# Swapping side chains in a nanobody against an Ekhidna DUF4296 protein

The target is a DUF4296 domain-containing protein from Ekhidna: MRSIFLTVLVIVCSCTGSNVPEDLINREKMVKVMTEIHLLESKISNLYLADGDSIQVVYDHYEKLLFQDLGITQDQYERSFNYYVDNPNEFEKIYTTVVDSLMEKEKRFK

The starting nanobody binder, numbered sequentially along its chain: EVQLVESGGGLVQPGGSLRLSCAASGFTFSHGTMAWFRQAPGKEREGVSGIIPGAGITYYADSVKGRFTISSDNAKNTVYLQMNSLRPEDTAVYYCARSKRYSPSMLLPFLYDYWGKGTLVTVSS

Predicted complex (target, then binder):
Amino acid sequence: MRSIFLTVLVIVCSCTGSNVPEDLINREKMVKVMTEIHLLESKISNLYLADGDSIQVVYDHYEKLLFQDLGITQDQYERSFNYYVDNPNEFEKIYTTVVDSLMEKEKRFK
Amino acid sequence: EVQLVESGGGLVQPGGSLRLSCAASGFTFSHGTMAWFRQAPGKEREGVSGIIPGAGITYYADSVKGRFTISSDNAKNTVYLQMNSLRPEDTAVYYCARSKRYSPSMLLPFLYDYWGKGTLVTVSS
Repeated sequence: MRSIFLTVLVIVCSCTGSNVPEDLINREKMVKVMTEIHLLESKISNLYLADGDSIQVVYDHYEKLLFQDLGITQDQYERSFNYYVDNPNEFEKIYTTVVDSLMEKEKRFK
Repeated sequence: EVQLVESGGGLVQPGGSLRLSCAASGFTFSHGTMAWFRQAPGKEREGVSGIIPGAGITYYADSVKGRFTISSDNAKNTVYLQMNSLRPEDTAVYYCARSKRYSPSMLLPFLYDYWGKGTLVTVSS
């Protein structure tokens, strides 16, 4: 049985692409991760808090829980994000899907 | 260390134009989200526009869409805000900001960790 991956992705990249992180969040999961982060940001931004300093503390608490639920670390997310930003065509596909997902969720809640 | 230095503010008449610049250093310029915020006297700081320089992805507040354009010169580590068709309600101190968080959207001040000192824009007859 021939392996189709042939390390082809390394060879096919005729560009100056970035090193691939060992724990790269794949495109499909990256869309889910970024969508959930945006939803959390929006929810926290709508909280009425008497003291402005507490919004950051509340956000940081729930962000930690979100990463735990998603099975990723902050460092893993950052390395994956930087990888995709360095590969703009891939990032554009991810970003467009995130925007579409957010717009779909807004319609359902309105 | 992260440094953000704004310039280009000033006094301009309604309908006029200004271009703000933010010189950035101390981080990988292309990777993070950068944004312009503004604060008028007695008002809360509000988001104006954001950019991910490496990907060229931009965001705009509804109040400035079609009038303001955010851009970057990655070779100079500089973000620009071109402000056209200026109105008196655009009068504010404009701040350049950078987030340690890799936020995909929403111009929310609490997501930004590094701030410039600001540059004053006054739109008045």

All structures and binding outcomes here are computed predictions, and none has been measured.

## 1. His31Ser and Met106Ser

Provided His31Ser and Met106Ser are present, the binder's hold is predicted to loosen. In CDR1, His31 packs against target Asn82 and Asp86 and hydrogen-bonds to the latter, a link the shorter serine loses. Ser106 in CDR3 gains hydrogen bonds to target His38 and Glu41, apparently without compensating. The starting design remains the parent sequence.

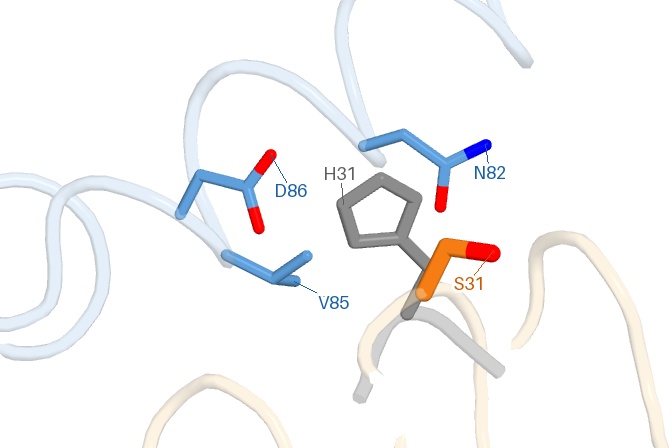
His31Ser beside target Asn82, Val85 and Asp86, with the old side chain gray, the new one orange and target residues blue. Each close-up shows one of several predicted models, with close polar atoms joined by dashes; the text follows the consensus of the predictions, so the two can differ.

## 2. Gly54Phe and Phe110His

In silico, Gly54Phe with Phe110His should lower affinity sharply, and both are dropped. No reliable pose emerges, so the cause is uncertain. Histidine may suit Phe110's largely hydrophobic site, target Ile44, Ser45, Ile55 and Tyr59, poorly, or a ring at CDR2 position 54 may crowd target Val85.

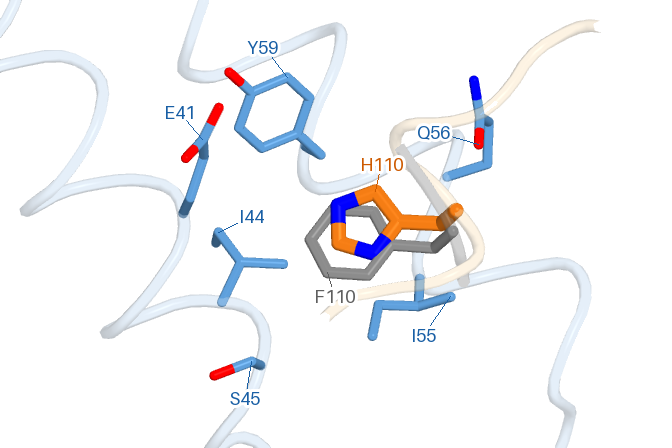
Phe110His, laid onto the parent's pose, with target Ile44, Ile55 and Tyr59.

## 3. Pro104Phe and Ser105Met

With Pro104Phe and Ser105Met, predicted binding improves greatly. In CDR3, Pro104 touches target Met34 and His38; phenylalanine also reaches Ile37, Glu41 and Phe81. Met105 gives up serine's hydrogen bond to target His38 and lies against Glu41 and Ser45. Both new residues make backbone hydrogen bonds to target Glu41.

Fuller burial against these helices probably helps, as may the backbone NH that proline lacks, though the swaps share the credit. This mutant becomes the parent sequence.

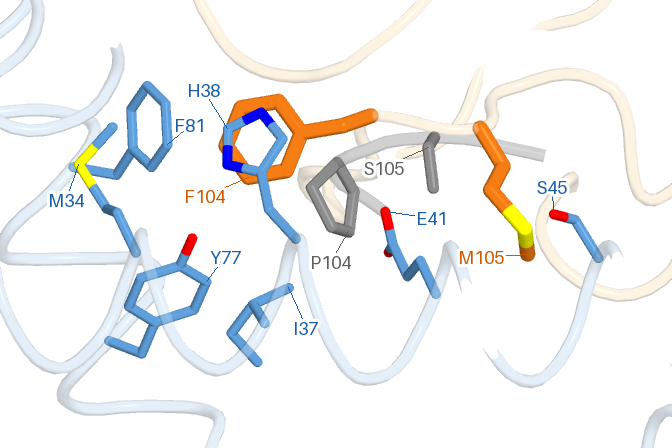
Pro104Phe and Ser105Met with target Met34, Ile37, His38, Glu41 and Phe81, the old binder laid onto the new pose.

## 4. Tyr102Phe and Phe110Lys

The computed effect of Tyr102Phe and Phe110Lys on binding is about neutral, so the parent sequence stays. Without its hydroxyl, binder residue 102 loses a hydrogen bond to target Asn82 but still packs on Phe81. Lys110 leaves target Ile55 and Tyr59 for Asp53 while keeping Gln56, so a nearby acid may offset the lost ring.

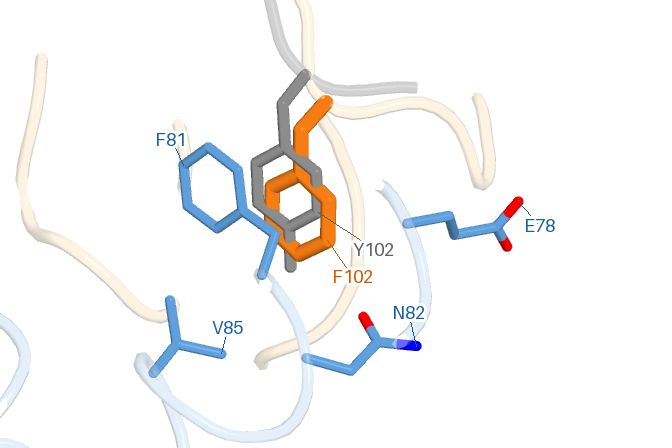
Tyr102Phe with target Phe81, Asn82 and Val85.

## 5. Arg101Tyr and Tyr102Ile

The predicted consequence of Arg101Tyr and Tyr102Ile is much weaker binding. Tyr101 trades arginine's salt bridge to target Glu63 for contacts with Gln74, Tyr77 and Glu78, while Ile102 loses the hydrogen bond to target Asn82. The pose shifts, and binder Phe104 leaves target Ile37 and Phe81. The original pair may help position CDR3, and both are retained.

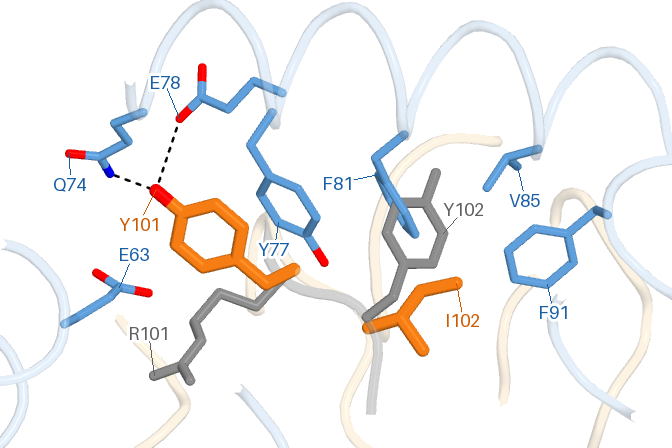
Arg101Tyr and Tyr102Ile with target Glu63, Gln74, Tyr77 and Phe81, the old binder laid onto the new pose.

## 6. Ala55Val and Tyr102Phe

Provided Ala55Val and Tyr102Phe are present, the modelled hold loosens, and neither is kept. In CDR2, Val55 adds target Val85 to alanine's contact with Phe91. However, Phe102 lacks the hydrogen bond to target Asn82, and binder Phe104 slips off target Ile37 and Phe81. Since Tyr102Phe is tolerated in mutant 4, valine or the combination may be responsible.

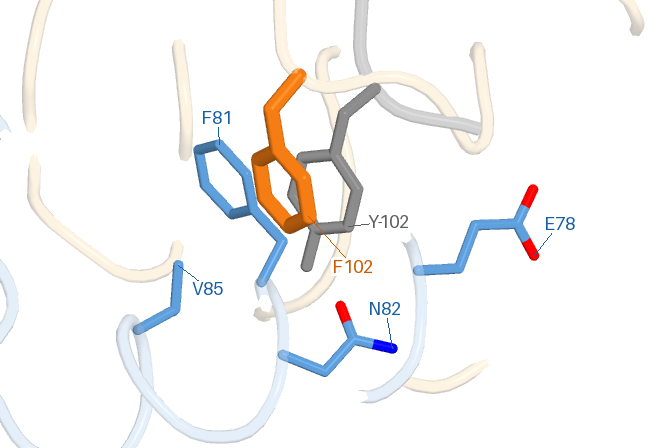
Tyr102Phe with target Glu78, Phe81, Asn82 and Val85.

## 7. Ile52Asp and Phe110Trp

In silico, Ile52Asp with Phe110Trp should lower affinity, leaving the parent sequence in place. Ile52 in CDR2 only grazes target Phe81, and aspartate finds no stable partner. Trp110 keeps target Gln56 and Tyr59 but loses Ile55, while binder Phe104 loses target Phe81. Either a charge near that ring or the bulkier indole could be costly.

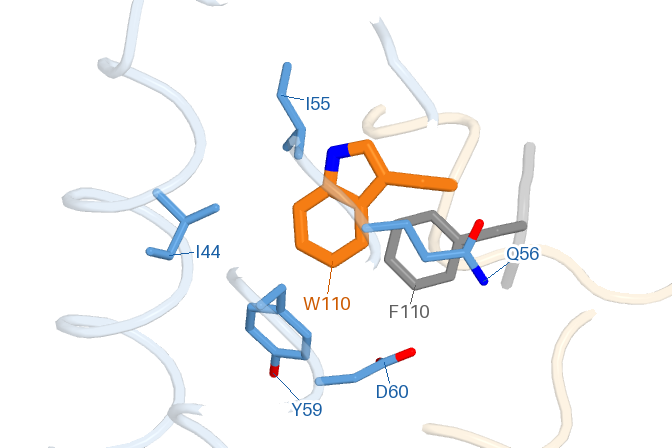
Phe110Trp with target Ile55, Gln56 and Tyr59.

## 8. Lys100Glu and Leu108Trp

With Lys100Glu and Leu108Trp, predicted binding improves. In CDR3, Leu108 merely brushes target Ile55, whereas tryptophan spreads across Glu41, Ile44, Ser45, Ile55 and Tyr59. Glu100 forfeits lysine's salt bridge to target Glu78, so the indole's broad packing is the likelier source of the gain, although neither swap is tested alone. Both enter the parent sequence.

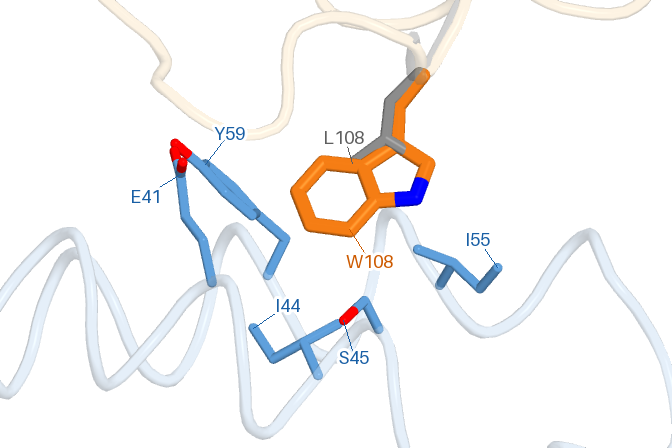
Leu108Trp with target Glu41, Ile44, Ser45, Ile55 and Tyr59.

## 9. Ser30Val and Tyr102Asp

The computed effect of Ser30Val and Tyr102Asp on binding is severely detrimental, and both are discarded. The mutant has no trustworthy pose. Binder Ser30 hardly meets the target, so I suspect Asp102, which removes a ring from target Phe81 and would put negative charge beside Glu78.

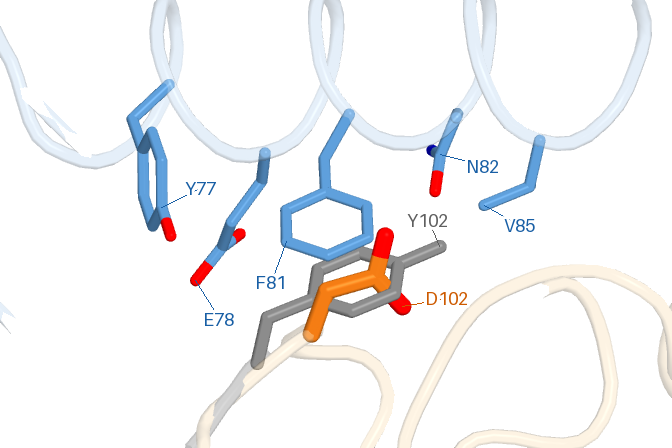
Tyr102Asp, laid onto the parent's pose, with target Glu78, Phe81 and Asn82.

## 10. Ser30Thr and Leu111Ile

The predicted consequence of Ser30Thr and Leu111Ile is essentially preserved binding, so the parent sequence stands. Thr30, like serine, only skims target Val85 and Asp86. Ile111 loses leucine's packing on target Tyr59, which suggests that this CDR3 contact contributes little.

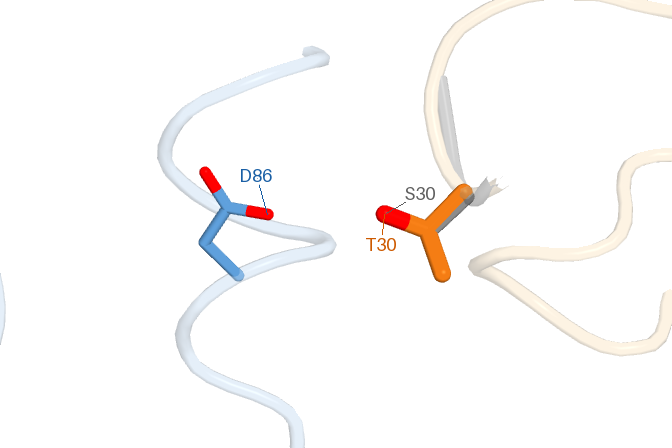
Ser30Thr beside target Asp86.

## 11. Tyr102Leu and Phe110Tyr

Provided Tyr102Leu and Phe110Tyr are present, the hold is expected to loosen markedly, and neither is adopted. Leu102 still meets target Phe81 but loses Glu78 and the hydrogen bond to Asn82. Tyr110 moves from target Gln56 and Tyr59 toward Gly52. Binder Phe104 again leaves target Ile37 and Phe81, hinting that the swaps unsettle the wider loop.

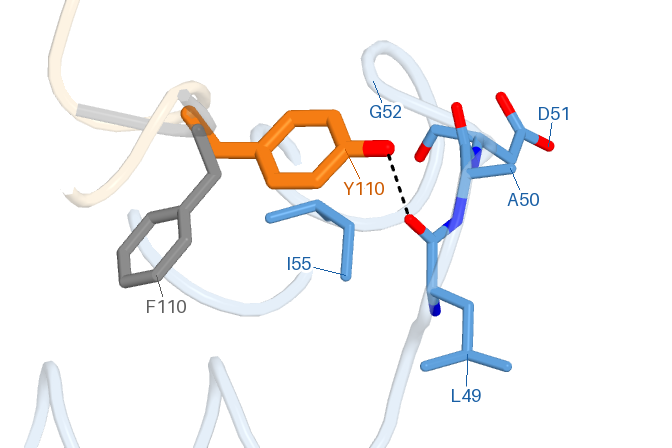
Phe110Tyr with target Gly52 and Ile55, the old binder laid onto the new pose.

## 12. Gly32Asn and Gly54Leu

In silico, Gly32Asn with Gly54Leu should lower affinity steeply, so both glycines stay. Asn32 loses glycine's faint touch on target Asn82, and Leu54 actually packs more closely on target Val85. These contacts do not explain the drop; perhaps CDR1 or CDR2 needs a backbone conformation that favors glycine.

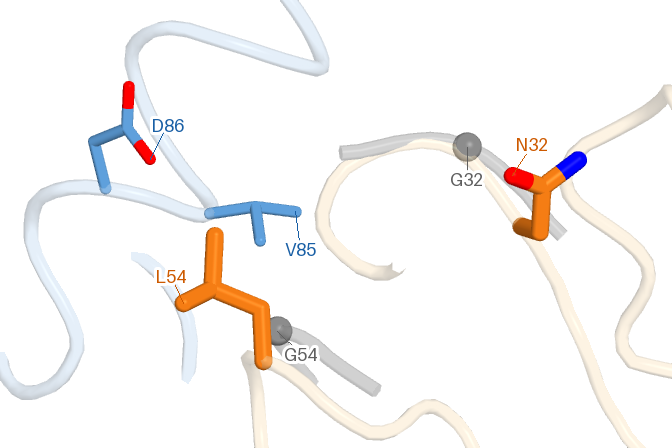
Gly54Leu and Gly32Asn with target Val85 and Asp86.

## 13. Phe104Leu and Trp108Leu

With Phe104Leu and Trp108Leu, predicted binding worsens greatly. Phe104 spans target Met34, Ile37, His38, Phe81 and Tyr95, but leucine keeps only Tyr95. Leu108 retains just target Glu41 from tryptophan's patch. Leucine seems too small to cover these surfaces, and the parent sequence keeps both rings.

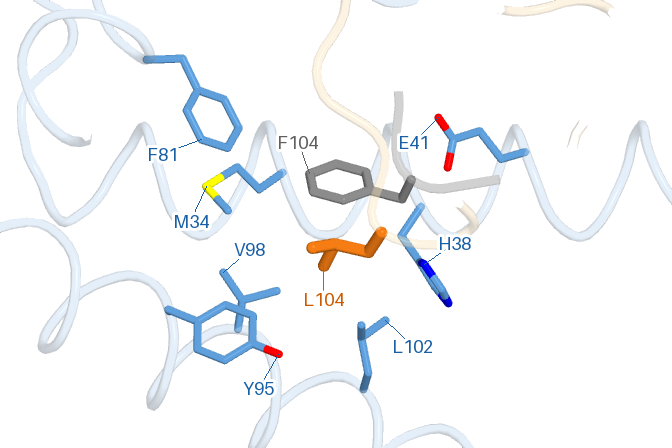
Phe104Leu with target Met34, His38, Phe81 and Tyr95.

## 14. Ile52Met and Phe104Leu

The computed effect of Ile52Met and Phe104Leu on binding is detrimental, and both are set aside. Met52 loosens isoleucine's packing on target Phe81. Leu104 packs only on target His38, though its backbone still bonds to Glu41. The loss is milder than in mutant 13, consistent with binder Trp108 contributing in its own right.

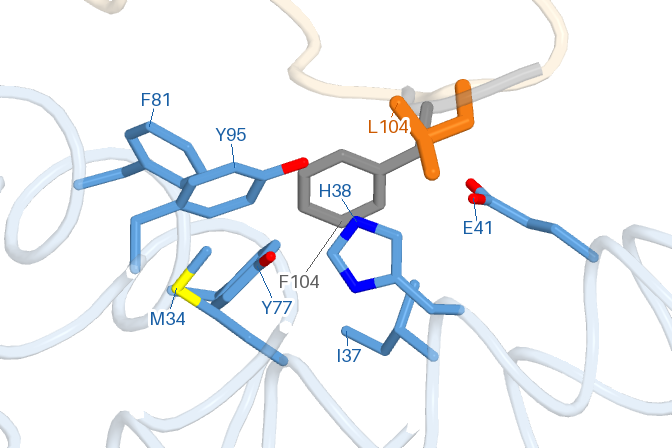
Phe104Leu with target Met34, Ile37, His38, Glu41 and Phe81.

## 15. Arg101His and Ser103Glu

The predicted consequence of Arg101His and Ser103Glu is far weaker binding, and neither carries forward. Lacking a dependable pose, I can only infer why. Histidine, shorter and mostly neutral, is unlikely to keep arginine's salt bridge to target Glu63. Ser103 hydrogen-bonds to target Glu41, which a glutamate would probably repel.

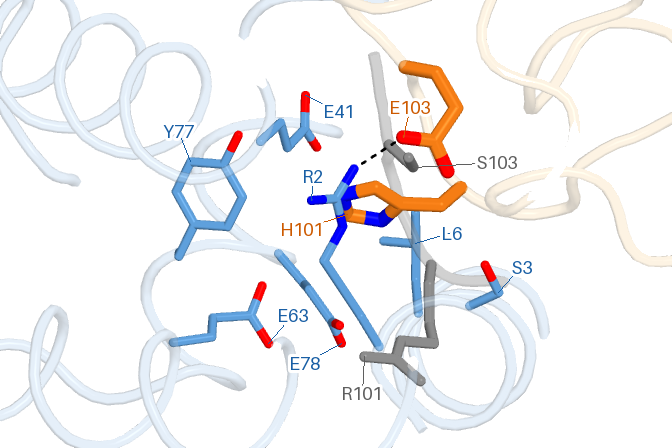
Arg101His and Ser103Glu, laid onto the parent's pose, with target Glu41, Glu63 and Glu78.

## 16. Phe104Leu and Leu111Tyr

Provided Phe104Leu and Leu111Tyr are present, the modelled hold loosens, and the parent sequence is unchanged. Tyr111 packs on target Tyr59 as leucine does. Leu104 keeps only target His38 and loses its backbone bond to Glu41. Every mutant carrying Phe104Leu fares worse, whatever the accompanying swap, which points to the missing ring.

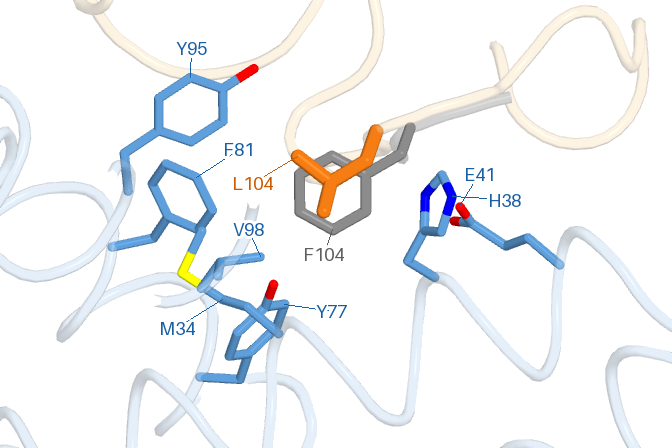
Phe104Leu with target Met34, His38, Glu41, Phe81 and Tyr95.

## What the target wants from a binder

The best design is mutant 8, carrying Lys100Glu, Pro104Phe, Ser105Met and Leu108Trp. Its interface is confidently modelled, and it is predicted to bind far better than the starting nanobody.

Its sequence: EVQLVESGGGLVQPGGSLRLSCAASGFTFSHGTMAWFRQAPGKEREGVSGIIPGAGITYYADSVKGRFTISSDNAKNTVYLQMNSLRPEDTAVYYCARSERYSFMMLWPFLYDYWGKGTLVTVSS

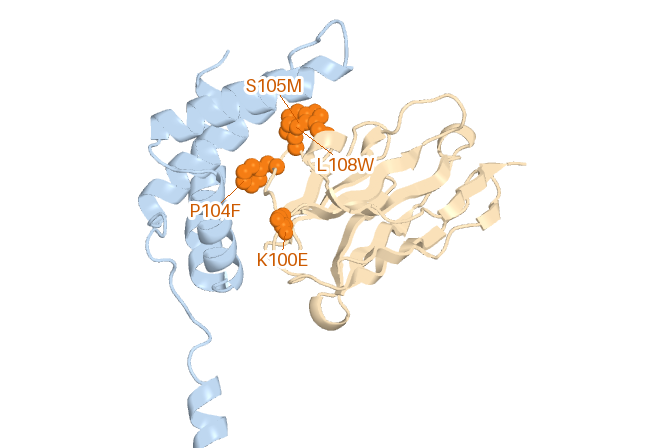
The final complex, with the target pale blue, the binder pale orange and side chains that differ from the start as orange spheres.

The predictions favor large CDR3 aromatics against the target's helices: Phe104 among target Met34, Ile37, His38, Phe81 and Tyr95, and Trp108 across target Ile44, Ile55 and Tyr59. Position 102 appears to need a ring against target Phe81, with tyrosine adding a hydrogen bond to Asn82.

Around these, the favored design meets the target's acids with complementary groups: Arg101 for target Glu63, His31 for Asp86, and Ser103 plus the backbone of Phe104 and Met105 for Glu41. Binder positions 30 and 111 tolerate conservative swaps, and Phe110 can give way to lysine in at least one pairing.

The predictions argue against shrinking the rings at 104 and 108, placing acids at 102 or 103, replacing Arg101, or enlarging the glycines at 32 and 54. Because the swaps all come in pairs, each single-position preference remains an inference.